# A nanobody against a Flavobacterium lipocalin-like protein

The starting design was a 124-residue nanobody that sat against a lipocalin-like domain-containing protein from Flavobacterium, mainly through its CDR3 loop.

Target sequence: MKNFIPRIISVFFLLSSVHFYCQEKTNDCKEIYGKWKTYYMQLPFGIDSKDKSETWVFNENGTLTVDEKMSRYTLDEDCSKFTIEGDLNFFSIKITGDTLFMSKRVLPHESYIFRLKRN

Starting nanobody: QVQLVESGGGLVQPGGSLRLSCAASGFTFSNYVMGWFRQDPGKEREFVAALSESGGSAAYADSVKGRFTISRDNAKNTLYLQMNNPKPEDTAVYYCARRDYLRSGGLYSVKFYWGQGTQVTVSS

Predicted complex (target, then binder):
Amino acid sequence: MKNFIPRIISVFFLLSSVHFYCQEKTNDCKEIYGKWKTYYMQLPFGIDSKDKSETWVFNENGTLTVDEKMSRYTLDEDCSKFTIEGDLNFFSIKITGDTLFMSKRVLPHESYIFRLKRN
Amino acid sequence: QVQLVESGGGLVQPGGSLRLSCAASGFTFSNYVMGWFRQDPGKEREFVAALSESGGSAAYADSVKGRFTISRDNAKNTLYLQMNNPKPEDTAVYYCARRDYLRSGGLYSVKFYWGQGTQVTVSS
Repeated sequence: MKNFIPRIISVFFLLSSVHFYCQEKTNDCKEIYGKWKTYYMQLPFGIDSKDKSETWVFNENGTLTVDEKMSRYTLDEDCSKFTIEGDLNFFSIKITGDTLFMSKRVLPHESYIFRLKRN
Repeated sequence: QVQLVESGGGLVQPGGSLRLSCAASGFTFSNYVMGWFRQDPGKEREFVAALSESGGSAAYADSVKGRFTISRDNAKNTLYLQMNNPKPEDTAVYYCARRDYLRSGGLYSVKFYWGQGTQVTVSS
């Protein structure tokens, strides 16, 4: 008797979870705001960047500073991507604790990879 | 000042092989990621393969994986594309390219310098 109920509930729960992940997300990702320091960068083809120590400041007002250069940026609605004004390619982002993972695809199969620490 | 001169193109039978070469001059060859692109008439250039500065890391378009091999000889300033088991759909002009990875204030991009191209025709 109890074995049939868990199967039915699990199926409906999984469908609800999939539908929920497809929902539109507001642009309120506050986790990215603040100061981050690059401690790892990889050029395409797994080429590690020497001497890559950039400071990134994401401001809530839509400005972004990389070292001393200011630009405007826009987060997408699910906060998984951003673009810098004047750039056709986007950065994909993921924040885990105080680590920001970024990648920027510049060609098919060619991405810059970044790891930044909250500073 | 940057010069890239492709050679080794021509007619090849399906299932045969052909090796393309790209002679580089006007820059320090070993400092640059290099690649091959190809173009059908009336279409945009399409990525074929890329190779790191040392030759230790390569990327390929899915359509050529397992058939084409990119390599370089930094002592001879030469890039190669070994084309094994070519198919009629591989018929194109093949271009050697130098890839400059540009960084400026969060604007990360790639700039290309192109050779003149070499025609490869795979008989049908």

Nothing was assayed; every structure and every effect on binding came from a model. Residues are numbered sequentially along each chain, without an antibody scheme.

In CDR3, Tyr108 lay among the target's Met41, Phe91, Tyr112 and Phe114 and hydrogen-bonded to its Glu54. The binder's Tyr101 rested on target Pro44 and Tyr112, and its Arg99 formed a salt bridge with target Glu110. From CDR1 and CDR2, Val33, Ala50 and Ala59 met the target's Phe45. Each variant was compared with the template, the best design up to that point.

## Ala50Val/Tyr108Phe

Applied to the template, Ala50Val/Tyr108Phe was predicted to strongly disfavor binding. Valine added bulk beside the target's Phe45, and phenylalanine lacked the hydroxyl that had reached target Glu54. The variant could not be placed reliably, so neither explanation could be checked.

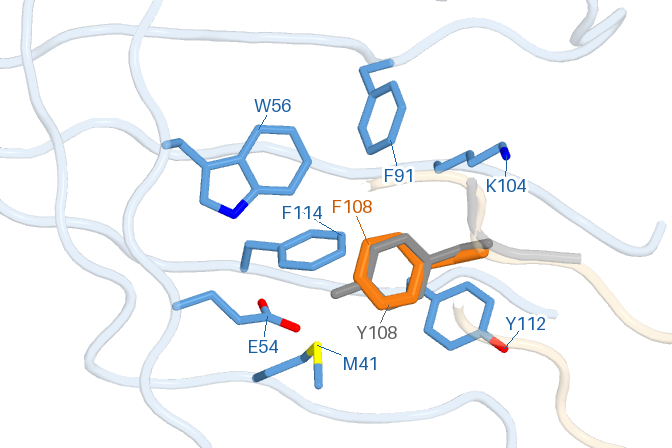
Tyr108Phe near target Glu54, Phe91 and Tyr112, with the old side chain gray, the new one orange and target residues blue. Dashes in these pictures mark polar contacts in a single prediction; some don't hold up in repeat predictions, and the text doesn't count them.

## Gly105Phe

With Gly105Phe, predicted affinity decreased. The glycine had only grazed the target's Val66 and Lys69, and the variant's pose was uncertain. The loop may have needed glycine's flexibility or lacked room for a ring.

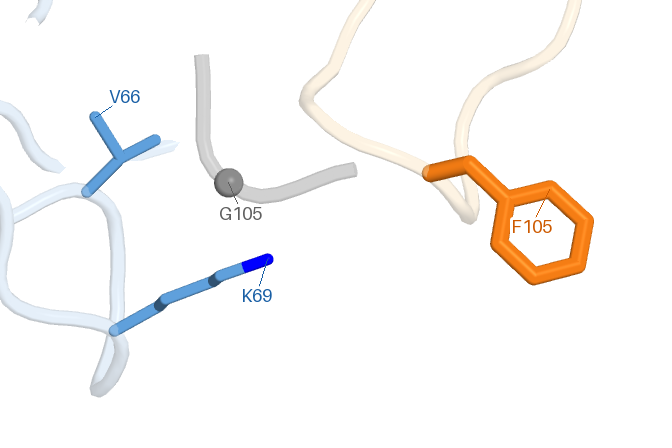
Gly105Phe, laid onto the template's pose, beside target Val66 and Lys69.

## Glu53Leu/Tyr108Lys

Here is what Glu53Leu/Tyr108Lys did in the model: it lowered affinity sharply. No dependable pose emerged. The binder's Glu53 had merely brushed target Ile47, so the likelier cost was a charge in Tyr108's aromatic surroundings, near the target's own Lys104.

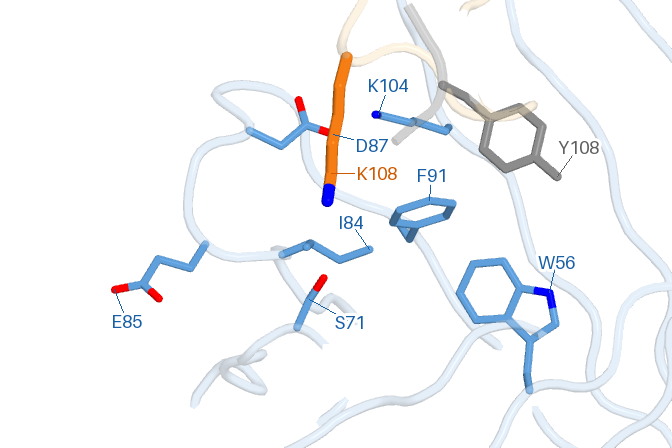
Tyr108Lys, laid onto the template's pose, with target Trp56, Phe91 and Lys104.

## Ser104Asp/Leu107Asp

Ser104Asp/Leu107Asp was predicted to strongly favor binding and became the template. The binder's Ser104 had held no steady contact, whereas Asp104 formed a salt bridge with target Lys52, and an unfavorable approach of binder Arg103 to that lysine disappeared. Asp107 gave up leucine's contact with target Ile84 and only skimmed Lys69. Negative charge probably suited this lysine-rich surface, though neither substitution was tested alone.

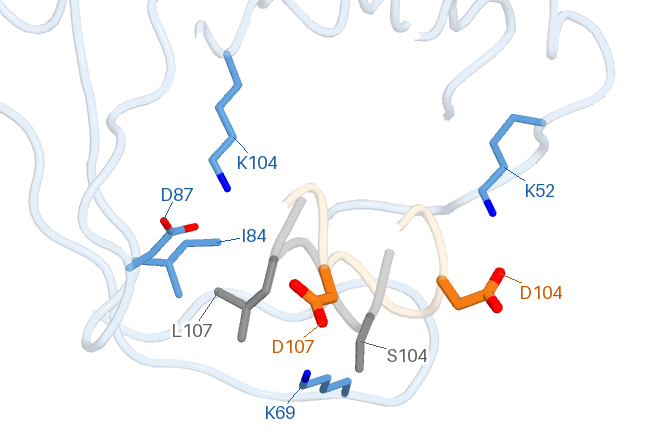
Ser104Asp/Leu107Asp with target Lys52, Lys69 and Ile84.

## Arg99Met/Asp107Phe

With Arg99Met/Asp107Phe, predicted affinity increased, and both substitutions were carried forward. Met99 traded the salt bridge to target Glu110 for contact with Phe45, while Phe107 lay against the target's Ile84, Gly86 and Asp87. The pose shifted, bringing framework Phe37 and Phe47 onto target Phe45 as Val33 and Ala50 left it. Better nonpolar burial at both sites plausibly outweighed the lost charge pair.

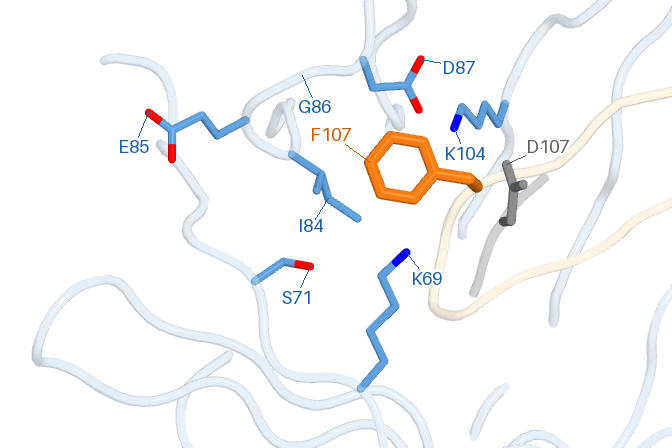
Asp107Phe beside target Ile84, Gly86 and Asp87.

## Phe107Asn/Phe112Tyr

In the model, Phe107Asn/Phe112Tyr lowered affinity steeply. Asn107 kept no stable hold on the target. The binder's Phe112 had pressed against target Phe45 and Leu107, which the tyrosine scarcely reached. Both changes added polarity at nonpolar contacts, and either could have been responsible.

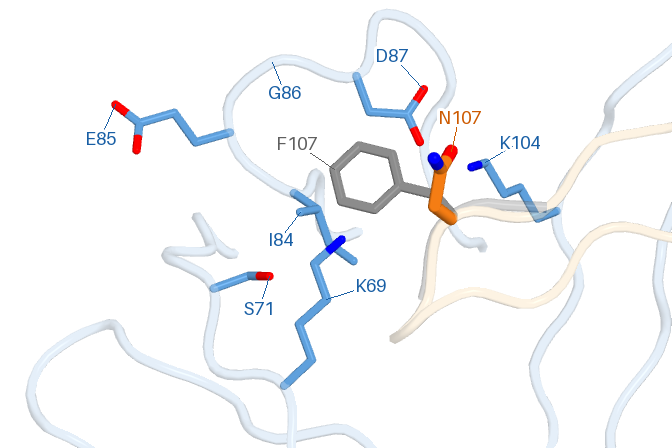
Phe107Asn beside target Ile84, Gly86 and Asp87.

## Tyr101Val/Gly106Val

Applied to the template, Tyr101Val/Gly106Val was expected to disfavor binding heavily. Val101 still met the target's Leu43 and Tyr112 but lost Pro44, including tyrosine's hydrogen bond to its backbone. The binder's Val106 reached target Trp56, Leu64, Val66 and Ile84, but glycine's backbone hydrogen bond to target Lys104 was gone. The added packing apparently could not repay these losses.

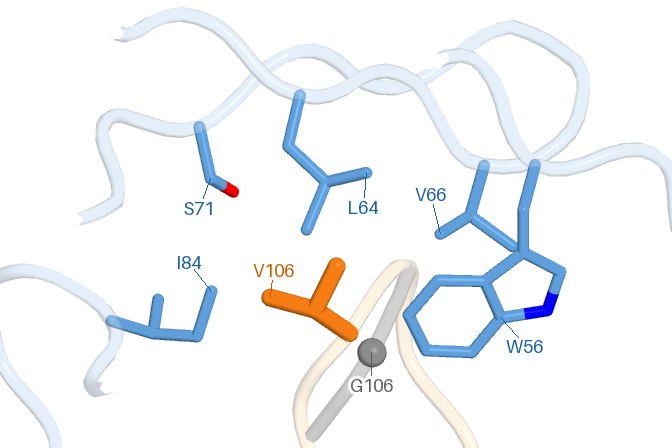
Gly106Val among target Trp56, Leu64, Val66 and Ile84.

## Tyr108Leu

With Tyr108Leu, computed affinity rose, and this variant became the template. Leucine surrendered the hydrogen bond to target Glu54 and the contact with Trp56, kept Phe91, Tyr112 and Phe114, and leaned on Lys104. The binder's Arg103 settled against target Met41 and Tyr112, and its Asp104 against Lys69. The smaller side chain may have let the surrounding loop seat better.

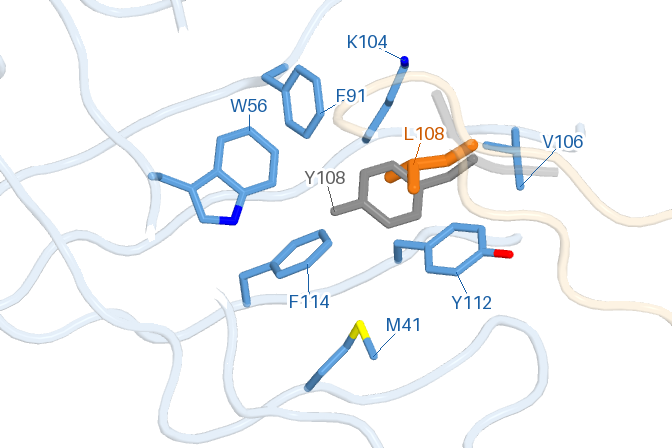
Tyr108Leu among target Phe91, Lys104, Tyr112 and Phe114.

## Leu108Asp

Here is what Leu108Asp did to predicted affinity: it lowered it. Aspartate touched the target's Tyr112 and made a backbone hydrogen bond to its Lys104, but lost Phe91 and Phe114. Smaller size was evidently not enough; the site seemed to need a nonpolar side chain.

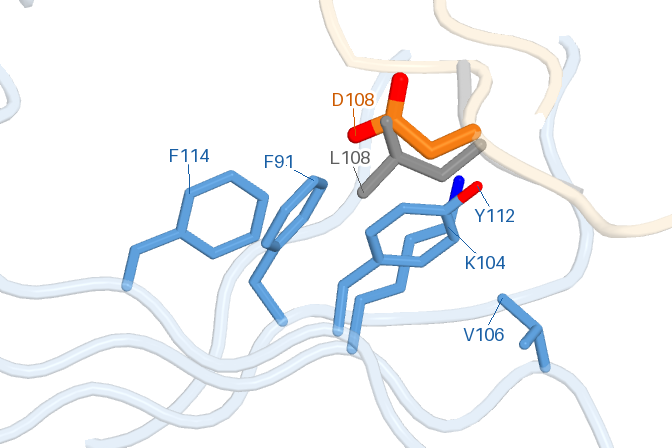
Leu108Asp with target Phe91, Lys104, Tyr112 and Phe114.

## Phe107Lys/Leu108Phe

Phe107Lys/Leu108Phe was predicted to disfavor binding. Lys107 retained target Ile84 and Asp87 but not Lys69 or Gly86, while Phe108 gained Trp56 and lost Phe91. The binder's Arg103 came away from target Met41 and Tyr112, and Gly106 lost its backbone hydrogen bond, suggesting that the pair had unsettled the loop.

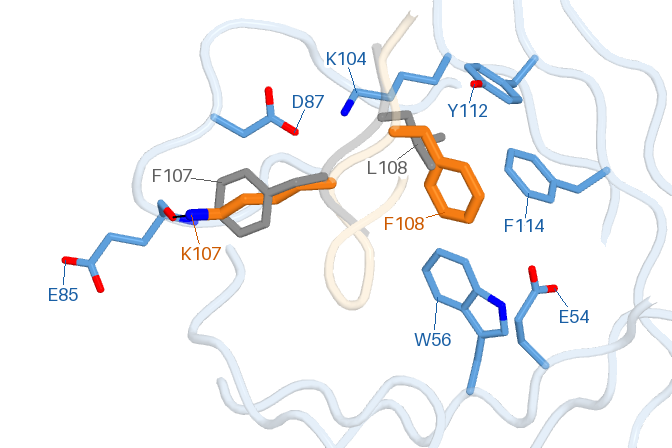
Phe107Lys/Leu108Phe with target Trp56, Asp87, Tyr112 and Phe114.

## Tyr101Ile/Leu108Tyr

With Tyr101Ile/Leu108Tyr, modelled affinity fell a long way. Ile101 kept tyrosine's neighbors but could not hydrogen-bond to the backbone of target Pro44. Tyr108 regained the bond to target Glu54, while the binder's Arg103 left target Tyr112 and Gly106 lost its backbone bond. The reversal at 108 undid an earlier gain, and the missing hydroxyl at 101 probably added to the cost.

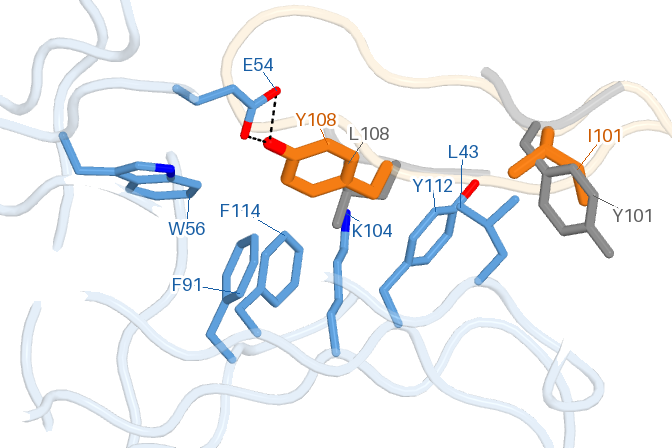
Tyr101Ile/Leu108Tyr with target Leu43, Glu54, Phe91 and Tyr112.

## Ala59Leu/Tyr101Lys

In the model, Ala59Leu/Tyr101Lys cut affinity severely. The binder's Ala59 had sat against target Gly46, and its Tyr101 against Leu43, Pro44 and Tyr112. Lysine seemed a poor match for that nonpolar patch, but without a trustworthy pose the cause remained open.

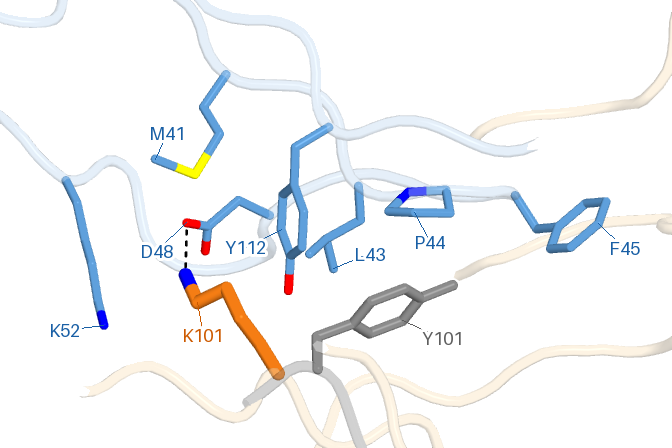
Tyr101Lys near target Leu43, Pro44 and Tyr112.

## Ala59Tyr/Phe107Asn

Applied to the template, Ala59Tyr/Phe107Asn was expected to disfavor binding. Tyr59 extended from target Gly46 to Ile47 and hydrogen-bonded to the backbone of Asp48. Asn107, however, made only glancing contacts where phenylalanine had covered the target's Lys69, Ile84, Gly86 and Asp87, which was probably the larger effect.

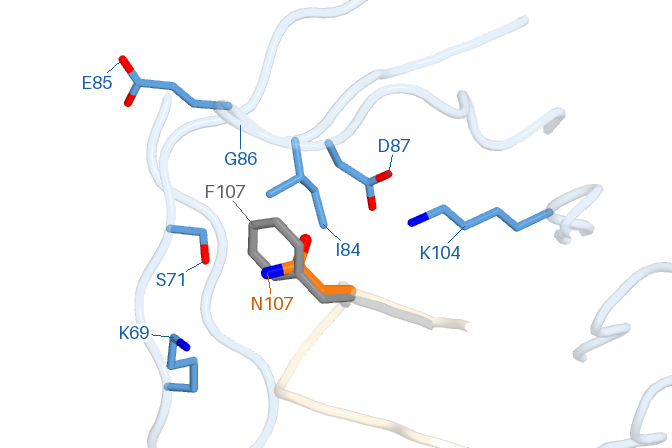
Phe107Asn with target Lys69, Ile84, Gly86 and Asp87.

## Glu53Trp/Gly106Glu

With Glu53Trp/Gly106Glu, predicted affinity dropped. Trp53 reached target Leu43 and Lys50 from a previously idle position. Glu106 kept the backbone bond and added a salt bridge to target Lys69 and a hydrogen bond to Ser71. Yet its charge lay against the target's Trp56, Ile84 and Phe91, and binder Arg103 left Met41 and Tyr112 for Phe114. Either cost might have offset the gains.

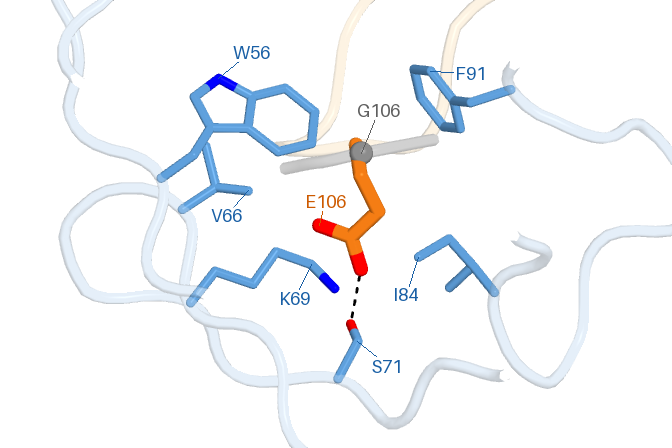
Gly106Glu among target Trp56, Lys69, Ser71, Ile84 and Phe91.

## Arg103Trp

Here is what Arg103Trp did in the model: it reduced affinity. Arginine had combined packing against target Met41 and Tyr112 with a salt bridge to Glu54 and a hydrogen bond to the Asp51 backbone. Tryptophan only rested on Met41 and Lys52, so those polar links likely mattered.

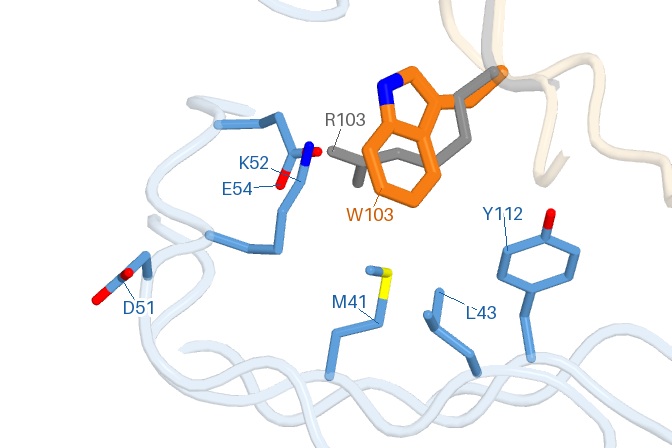
Arg103Trp with target Met41, Asp51, Lys52, Glu54 and Tyr112.

## Gly106Leu/Phe107Arg

Gly106Leu/Phe107Arg was predicted to disfavor binding. Leu106 kept the backbone bond and nestled among the target's Trp56, Leu64, Val66, Ile84 and Phe91, but Arg107 hardly engaged the surface phenylalanine had covered. The binder's Arg103 and Asp104 also lost packing, so filling the hollow may have displaced the loop, though the arginine could equally have been at fault.

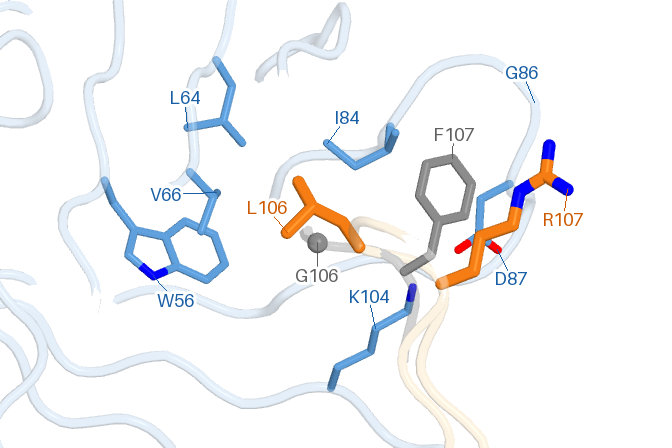
Gly106Leu/Phe107Arg with target Trp56, Val66, Ile84 and Asp87.

## What the predictions favor

The best design was the Tyr108Leu variant, carrying Arg99Met/Ser104Asp/Leu107Phe/Tyr108Leu relative to the start. It was predicted to bind far better than the starting nanobody, with a confidently modelled interface.

Final nanobody: QVQLVESGGGLVQPGGSLRLSCAASGFTFSNYVMGWFRQDPGKEREFVAALSESGGSAAYADSVKGRFTISRDNAKNTLYLQMNNPKPEDTAVYYCARMDYLRDGGFLSVKFYWGQGTQVTVSS

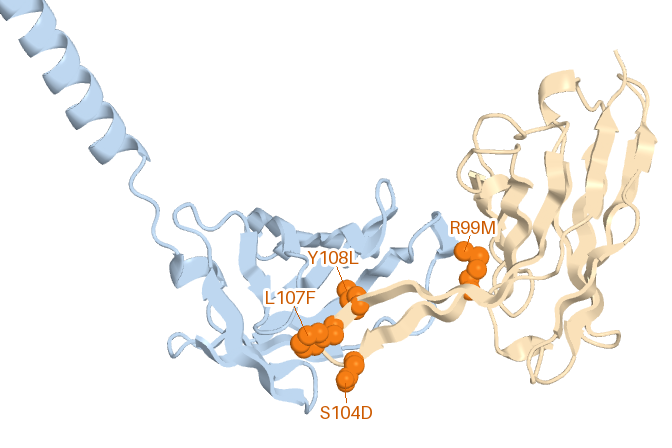
The final complex, with the target pale blue, the binder pale orange and side chains that differ from the start as orange spheres.

The predictions favored nonpolar side chains at two sites. The target's Phe45 was gathered in by the binder's Phe37, Phe47, Met99 and Phe112. The patch formed by target Phe91, Tyr112 and Phe114 preferred leucine at binder position 108 to tyrosine or aspartate. Next door, Phe107 covered target Ile84 and the adjoining loop, although its contribution was never isolated.

The favored polar contacts were specific: Arg103 paired with target Glu54, Asp104 paired with target Lys69 in the final pose, and Tyr101 bonded to the backbone of target Pro44. The binder's Gly106 and Ser109 made backbone hydrogen bonds to target Lys104 and Tyr112, respectively.

The changes to avoid, on these predictions, were charge at binder position 108, tryptophan at 103 and phenylalanine at 105. Replacing Tyr101, Gly106 or Phe107 also fared poorly every time, though always alongside another substitution. Extra contacts at one position were not favored when the rest of CDR3 lost its hold.